Biochemist: The target is a 2'-5' RNA ligase family protein.

Target sequence: MYLVHTHLELPSGEELPQNIRALVRSAIVSRDLVEHVAVHPTPPSHLTLGFYLLTESLDEAEERAVRVCHRLLCDVPQLATARLTGAGVPLMPLAFAPHRVD

Starting minibinder: QLNLSVEIYKLDDNEYDMVIFDDKKMLASFIAEKKDDKLEGWTVRFENPKGIKGKELIIYDIKKNTLTVYVDGIDKNGKPFTETETFQLQN

Backbone model:
Amino acid sequence: MYLVHTHLELPSGEELPQNIRALVRSAIVSRDLVEHVAVHPTPPSHLTLGFYLLTESLDEAEERAVRVCHRLLCDVPQLATARLTGAGVPLMPLAFAPHRVD
Amino acid sequence: QLNLSVEIYKLDDNEYDMVIFDDKKMLASFIAEKKDDKLEGWTVRFENPKGIKGKELIIYDIKKNTLTVYVDGIDKNGKPFTETETFQLQN
């Protein structure tokens, strides 16, 4: 099982709704093939989604996470103006591994 | 220097969300289950830029306020790679 993060940014002056966790979770459908989604708002305008995915490769996991994220932008009205600003593997290995090596 | 902290959100019965920050920048989040005084993250597969592939497990110790990262995998040469590191967190 892979964990992939996607990062979303709302335009200046727009804020995330307080119920954004419930909105995103309720918008996930079975055909997305997402085992779980973690929803992390960083107010006022930043949102990180953590997708748990059963895929054969990391590349497939990243591709699926991006595809599901774009569908959420279309299907969740409160995210319609948001931009996908990044997608990638879990930050924990990157945050710790560089510091350990040096 | 790392200025790590954690925020814990209860999502459901025995389902928690561990959000890890460096300073005030979110680094990662992990779904966890509570076992005694620890939050045990779901084991995930990873591949890092150094060519290490494997599984990682992240455990938060509530009493000590520490985060432990367990890695079990294979390096770029196909050799077993195992690592454990514990970080003292800030609140």
């Amino acid at each position: 099982m892979y964990l992939v993060h996607t990062h979303l940014e709302l335009p200046s002056g727009e804020e995330l709704p307080q119920n954004i966790r419930a909105l995103v979770r309720s918008a996930i459908v079975s055909r997305d093939l997402v085992e779980h989604v973690a929803v992390h708002p960083t107010p006022p305008s930043h949102l990180t989604l953590g997708f748990y995915l059963l895929t054969e490769s990391l590349d497939e996991a990243e591709e699926r996470a991006v595809r599901v994220c774009h569908r959420l932008l279309c299907d969740v009205p409160q995210l319609a103006t948001a931009r996908l600003t990044g997608a990638g593997v879990p930050l924990m290995p990157l945050a710790f591994a560089p510091h350990r090596v040096d | 220097q790392l200025n790590l902290s954690v925020e814990i959100y209860k999502l459901d019965d025995n389902e928690y969300d561990m959000v890890i920050f460096d300073d005030k920048k979110m680094l990662a989040s992990f779904i966890a289950e509570k076992k005694d005084d620890k939050l045990e993250g779901w084991t995930v597969r990873f591949e890092n830029p150094k060519g290490i592939k494997g599984k990682e497990l992240i455990i938060y110790d509530i009493k000590k306020n520490t985060l432990t990262v367990y890695v079990d995998g294979i390096d770029k040469n196909g050799k077993p790679f195992t690592e454990t590191e514990t970080f003292q967190l800030q609140n």

Structural biologist: Every structure and effect we discuss is computed by a prediction model, not measured.

Biochemist: Consider E47L+E83D. Binder E47 rests on target L58, and binder E83 forms a salt bridge with target R100. Does the pair raise, lower or preserve predicted binding?

Structural biologist: It lowers it sharply in the prediction, so the start remains the running best. The binder can no longer be placed reliably. The shorter aspartate may fail to reach the arginine, but this round cannot separate the substitutions.

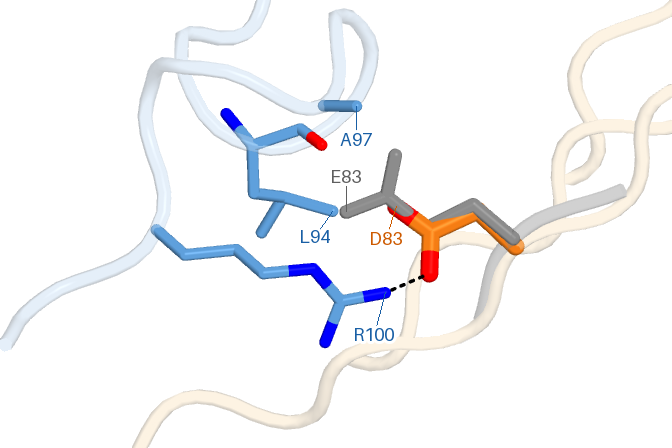
E83D with target L94, A97 and R100, showing the old side chain in gray, the new in orange and target residues in blue. These views use one predicted model apiece and draw its polar contacts as dashes; only those that persist from model to model count as bonds in the text.

Biochemist: Binder I31 and W42 both touch target H36 and Y52. I31's backbone also hydrogen-bonds to that tyrosine, and W42 reaches target M1. What's the verdict on I31Y+W42L?

Structural biologist: Favorable: stronger predicted binding, and a new running best. Both positions keep their partners. Binder D17 gains a salt bridge to target R21 and binder Y9 meets target H40, though hydrogen bonds to target H36 and H40 disappear. Moving the aromatic bulk from loop to strand may seat the binder better, but neither substitution earns the credit alone.

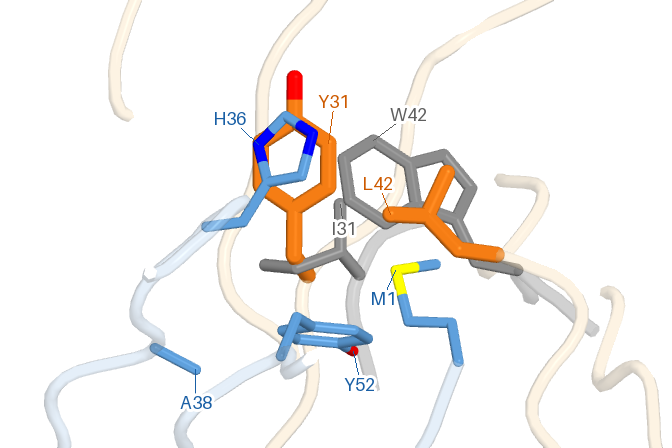
I31Y+W42L with target M1, H36, A38 and Y52.

Biochemist: The backbones of binder S29 and R45 hydrogen-bond to target H5 and M1 respectively, and R45 also bonds to target Y2. Does S29A+R45Y hold the target more firmly?

Structural biologist: No, about as firmly in the model, so neither is kept. The bond to target Y2 goes, but the tyrosine still lies against it. Both backbone bonds survive and probably matter more.

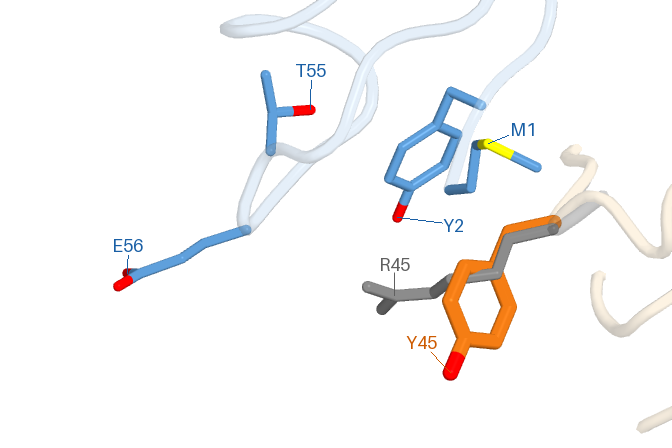
R45Y with target M1, Y2, T55 and E56.

Biochemist: Binder E47 now hydrogen-bonds to target Y2 besides touching L58. How does E47L alone change binding?

Structural biologist: It leaves predicted binding as is, and is set aside. Leucine loses the hydrogen bond and only grazes target L58. This tolerance points toward E83D as the earlier problem, although the background has changed.

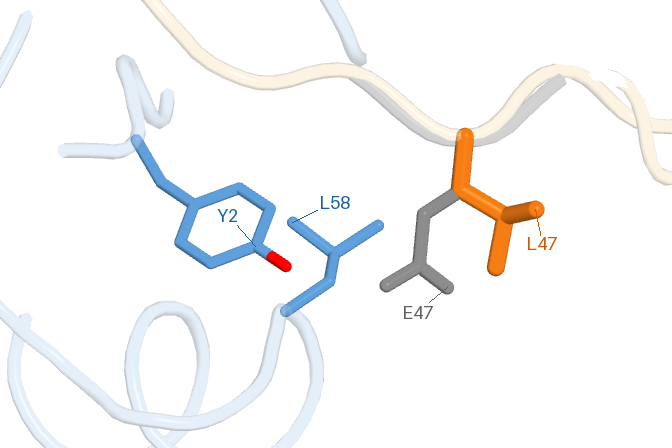
E47L with target Y2 and L58.

Biochemist: Binder K25 just brushes target L91. Does K25E favor or disfavor binding?

Structural biologist: Neither, by prediction, so K25 stays. Glutamate makes the same marginal contact, and a leucine partner should care little about charge.

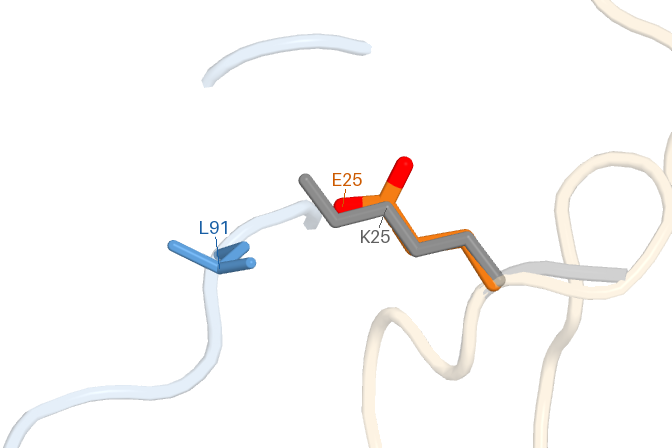
K25E with target L91.

Biochemist: Consider Y9E+D17Y. Binder Y9 lies against target R21 and H40. Binder D17 pairs with that arginine, touches target A38 and hydrogen-bonds to the target backbone at V39. Does binding rise, fall or hold?

Structural biologist: Predicted binding falls, and the pair is dropped. Binder E9 takes over the salt bridge, while Y17 contacts target V37 and A38, bonding to V37's backbone. These replacements apparently cannot match the old arrangement, though either substitution could be responsible.

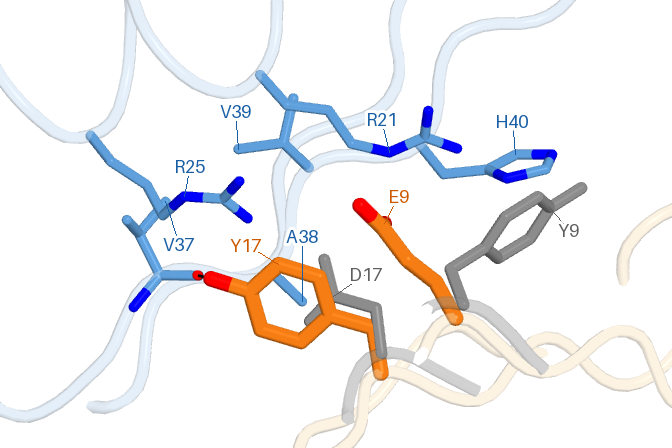
Y9E+D17Y with target R21, V37, A38, V39 and H40.

Biochemist: Binder P49 sits in a loop without lasting target contact. What's the verdict on P49I?

Structural biologist: Indifferent: no real predicted change, so proline stays. Isoleucine finds no regular partner either, which probably explains it.

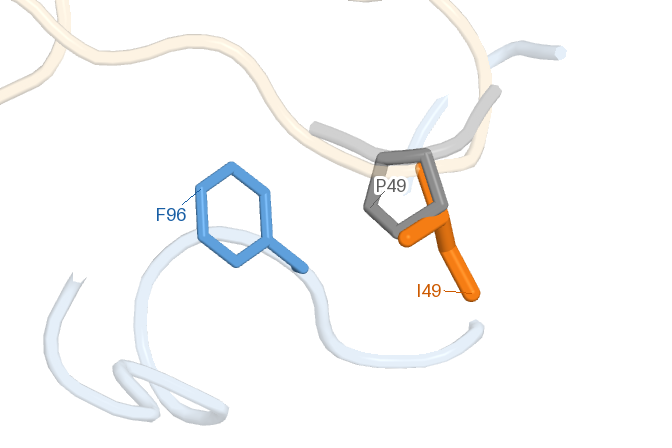
P49I with target F96.

Biochemist: Binder Y31 leans on target H36 and Y52. I'm curious whether Y31N binds more firmly than the running best.

Structural biologist: No, less firmly in the prediction, so Y31 remains. Asparagine keeps the contact and backbone bond with target Y52 but loses H36, and binder I58 loosens from target M92. The ring likely supplies surface that a small amide cannot.

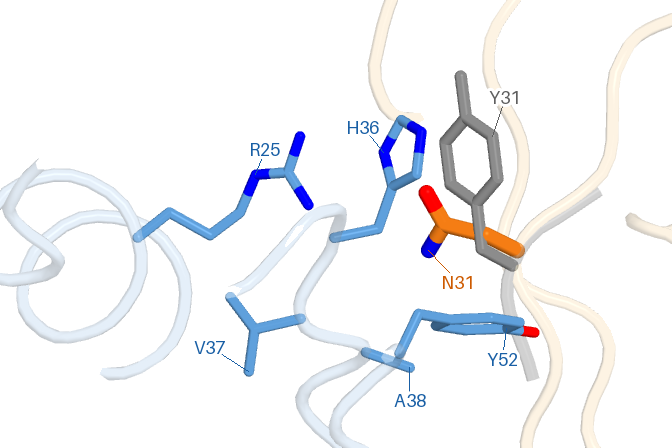
Y31N with target H36, V37, A38 and Y52.

Biochemist: Back to binder Y9, against target R21 and H40. Briefly, how does Y9K change binding?

Structural biologist: Modelled binding stays as it is, and we keep Y9. Lysine loses target H40 and still touches R21, despite their like charges. The contacts don't explain why this costs so little.

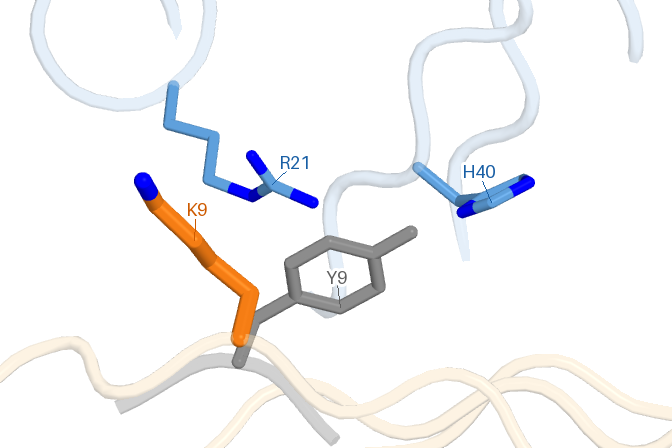
Y9K with target R21 and H40.

Biochemist: Binder F81 has no persistent target partner. Does F81L favor binding or disfavor it?

Structural biologist: It is predicted to do neither and isn't adopted. Leucine also stays unengaged, so the ring seems unimportant to the interface.

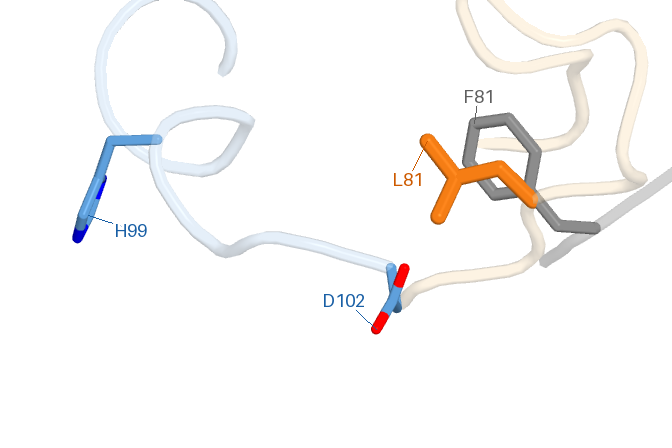
F81L with target H99 and D102.

Biochemist: Consider E56V+E85W. Binder E56 skims target M92, while binder E85 holds no stable contact. Is binding raised, lowered or preserved?

Structural biologist: Preserved, in the model, so the running best stands. Valine makes no lasting contact and tryptophan only grazes target H99, probably burying too little surface to help.

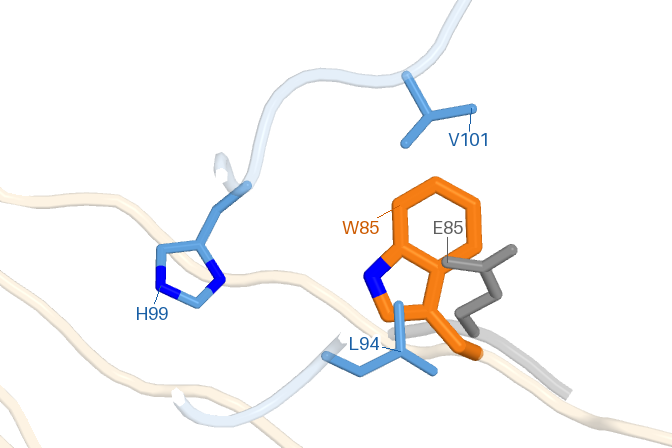
E85W with target L94, H99 and V101.

Biochemist: Binder L11 is just within reach of target R21 and R25. Your verdict on L11Q?

Structural biologist: Indifferent: expected binding is similar, and L11 stays. Glutamine settles against target R21, but contact with a flexible, charged side chain may be worth little.

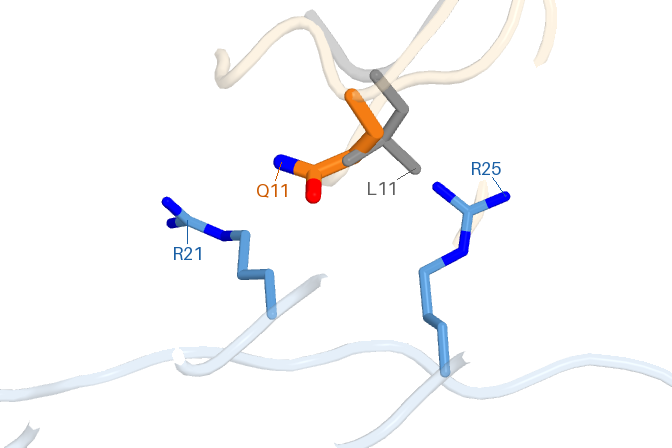
L11Q with target R21 and R25.

Biochemist: Binder A28 touches target M92. Does A28E leave the target more firmly bound?

Structural biologist: Yes, more firmly by prediction, and it joins the running best. Glutamate keeps target M92 and reaches L3 and P90 as well. Those partners are nonpolar, so the benefit probably comes from its longer carbon chain rather than its charge.

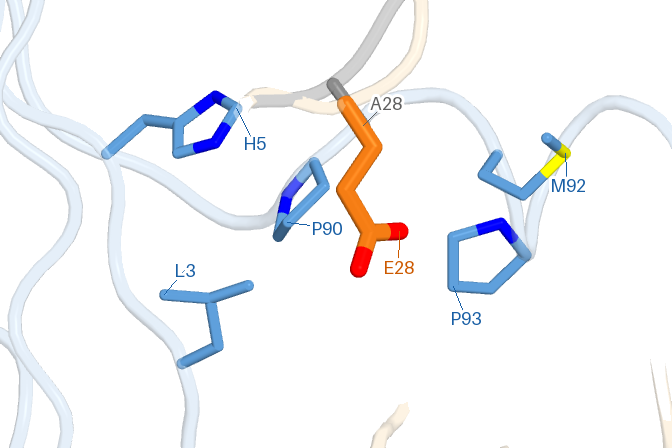
A28E with target L3, H5, P90 and M92.

Biochemist: With binder E28 on those residues, and binder L42 on target M1, H36 and Y52, how does E28M+L42Y change binding?

Structural biologist: Computed binding is essentially unchanged, so neither is retained. Both keep their partners, and tyrosine adds a hydrogen bond to target H36. Unless opposing effects cancel, this supports reach mattering more than charge at binder position 28.

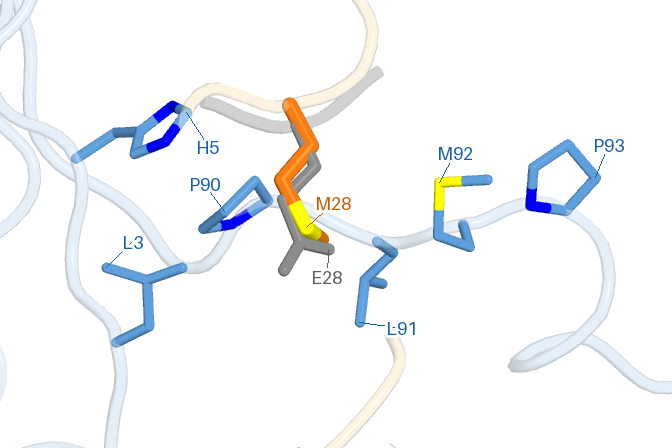
E28M with target L3, H5, P90 and M92.

Biochemist: Binder L67 makes only glancing contact with target M92. Comment on whether L67R favors binding.

Structural biologist: It strongly disfavors predicted binding and is discarded. Arginine finds no steady partner, binder L27 loses its backbone bond to target L91, and binder E28 leaves target L3. A long, charged side chain may disrupt the nonpolar packing that supports this region.

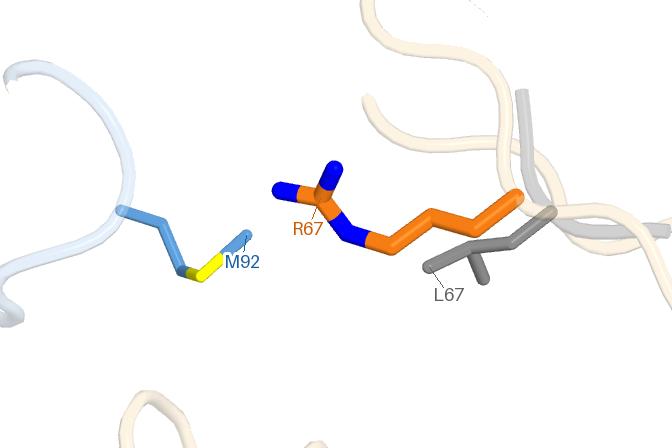
L67R with target M92.

Biochemist: Consider F87Y, where the binder's ring rests on target F96. Does it raise, lower or preserve binding?

Structural biologist: It preserves predicted binding, and F87 stays. Tyrosine touches target F96 more lightly, so this contact seems to tolerate some loosening.

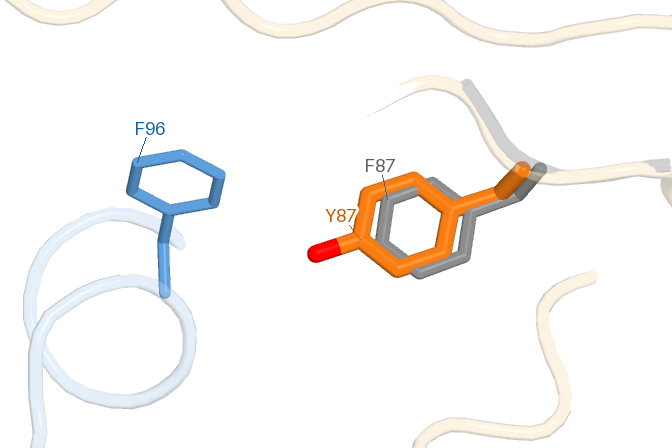
F87Y with target F96.

Biochemist: Binder I58 now only brushes target M92. What's the verdict on I58M?

Structural biologist: Unfavorable: weaker predicted binding, so we keep isoleucine. Methionine actually makes fuller contact with target M92, so contacts don't explain the loss. Perhaps the beta-branched isoleucine supports its strand better.

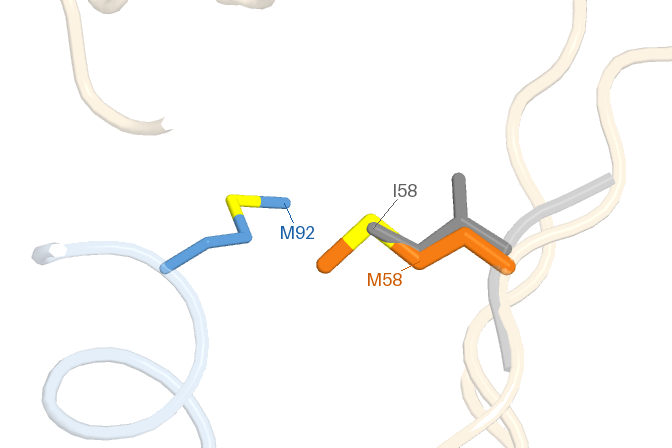
I58M with target M92.

Biochemist: Binder S29 engages target H5 through a backbone hydrogen bond. Does S29V give a firmer hold than the running best?

Structural biologist: Yes, a firmer predicted hold, and it is carried forward. Valine keeps that bond and nestles among target H5, A38, H40 and T48, while binder L27 gains contact with target L91. Its branched side chain likely fills space that serine, and the alanine tried earlier, leave empty.

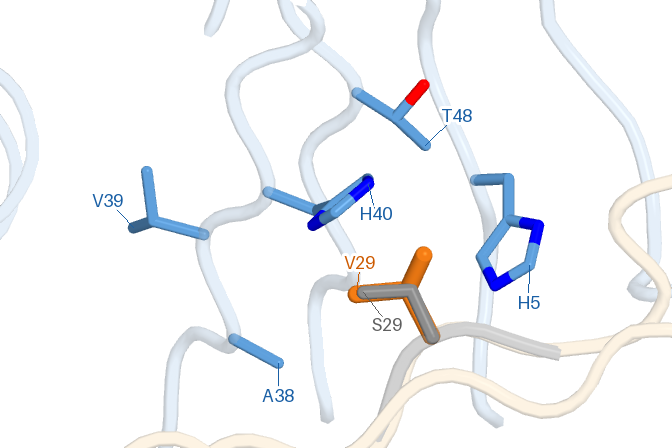
S29V with target H5, A38, H40 and T48.

Biochemist: Binder D17 still engages target R21, A38 and V39, and binder E47 meets target Y2 and L58. How does D17N+E47D change binding?

Structural biologist: It erodes predicted binding severely and is rejected. No trustworthy bound arrangement emerges, so the new contacts are unknown. Neutral asparagine cannot form the salt bridge, a plausible cause, but shortening binder E47 may contribute.

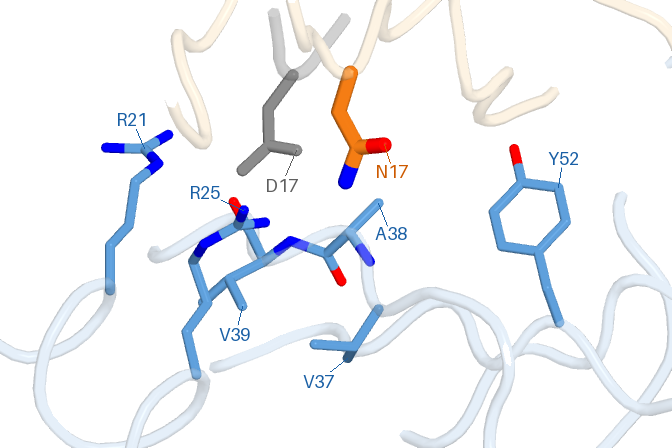
D17N laid onto the earlier design's pose, with target R21, R25, A38 and V39.

Biochemist: Which design is best overall?

Structural biologist: The one carrying A28E+S29V+I31Y+W42L. Its predicted binding is far better than the start's, and its interface is confidently modelled.

Its sequence: QLNLSVEIYKLDDNEYDMVIFDDKKMLEVFYAEKKDDKLEGLTVRFENPKGIKGKELIIYDIKKNTLTVYVDGIDKNGKPFTETETFQLQN

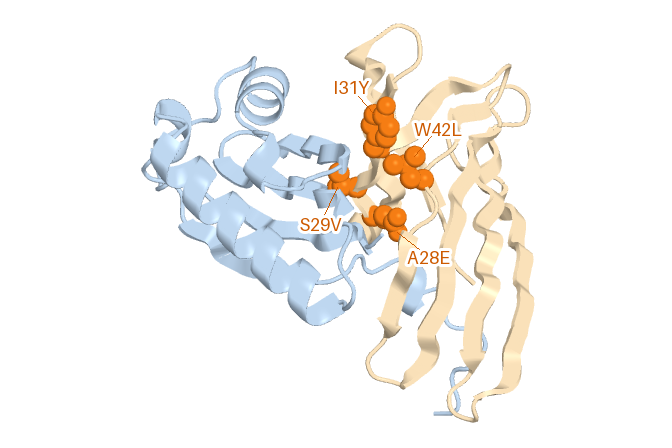
The whole final complex, with the target pale blue, the binder pale orange and side chains that differ from the start as orange spheres.

Biochemist: What does this target want from a binder?

Structural biologist: The predictions favor a strand, binder residues 27 to 31, that combines backbone hydrogen bonds with space-filling side chains. Position 28 suits a long residue reaching target L3, P90 and M92. Position 29 suits a compact, branched one between target H5 and H40. Position 31 suits an aromatic ring against target H36 and Y52, with leucine alongside at binder position 42.

Around that strand, they favor binder D17 opposite target R21, and nonpolar binder V69 and F87 against target F96. Binder E83 also looks worth keeping, though the evidence for both acids comes from paired substitutions. They disfavor a small polar residue at binder position 31, and methionine at 58 or arginine at 67, both near target M92. Substitutions at the binder's fringe, such as positions 25, 49 and 81, offer little predicted gain.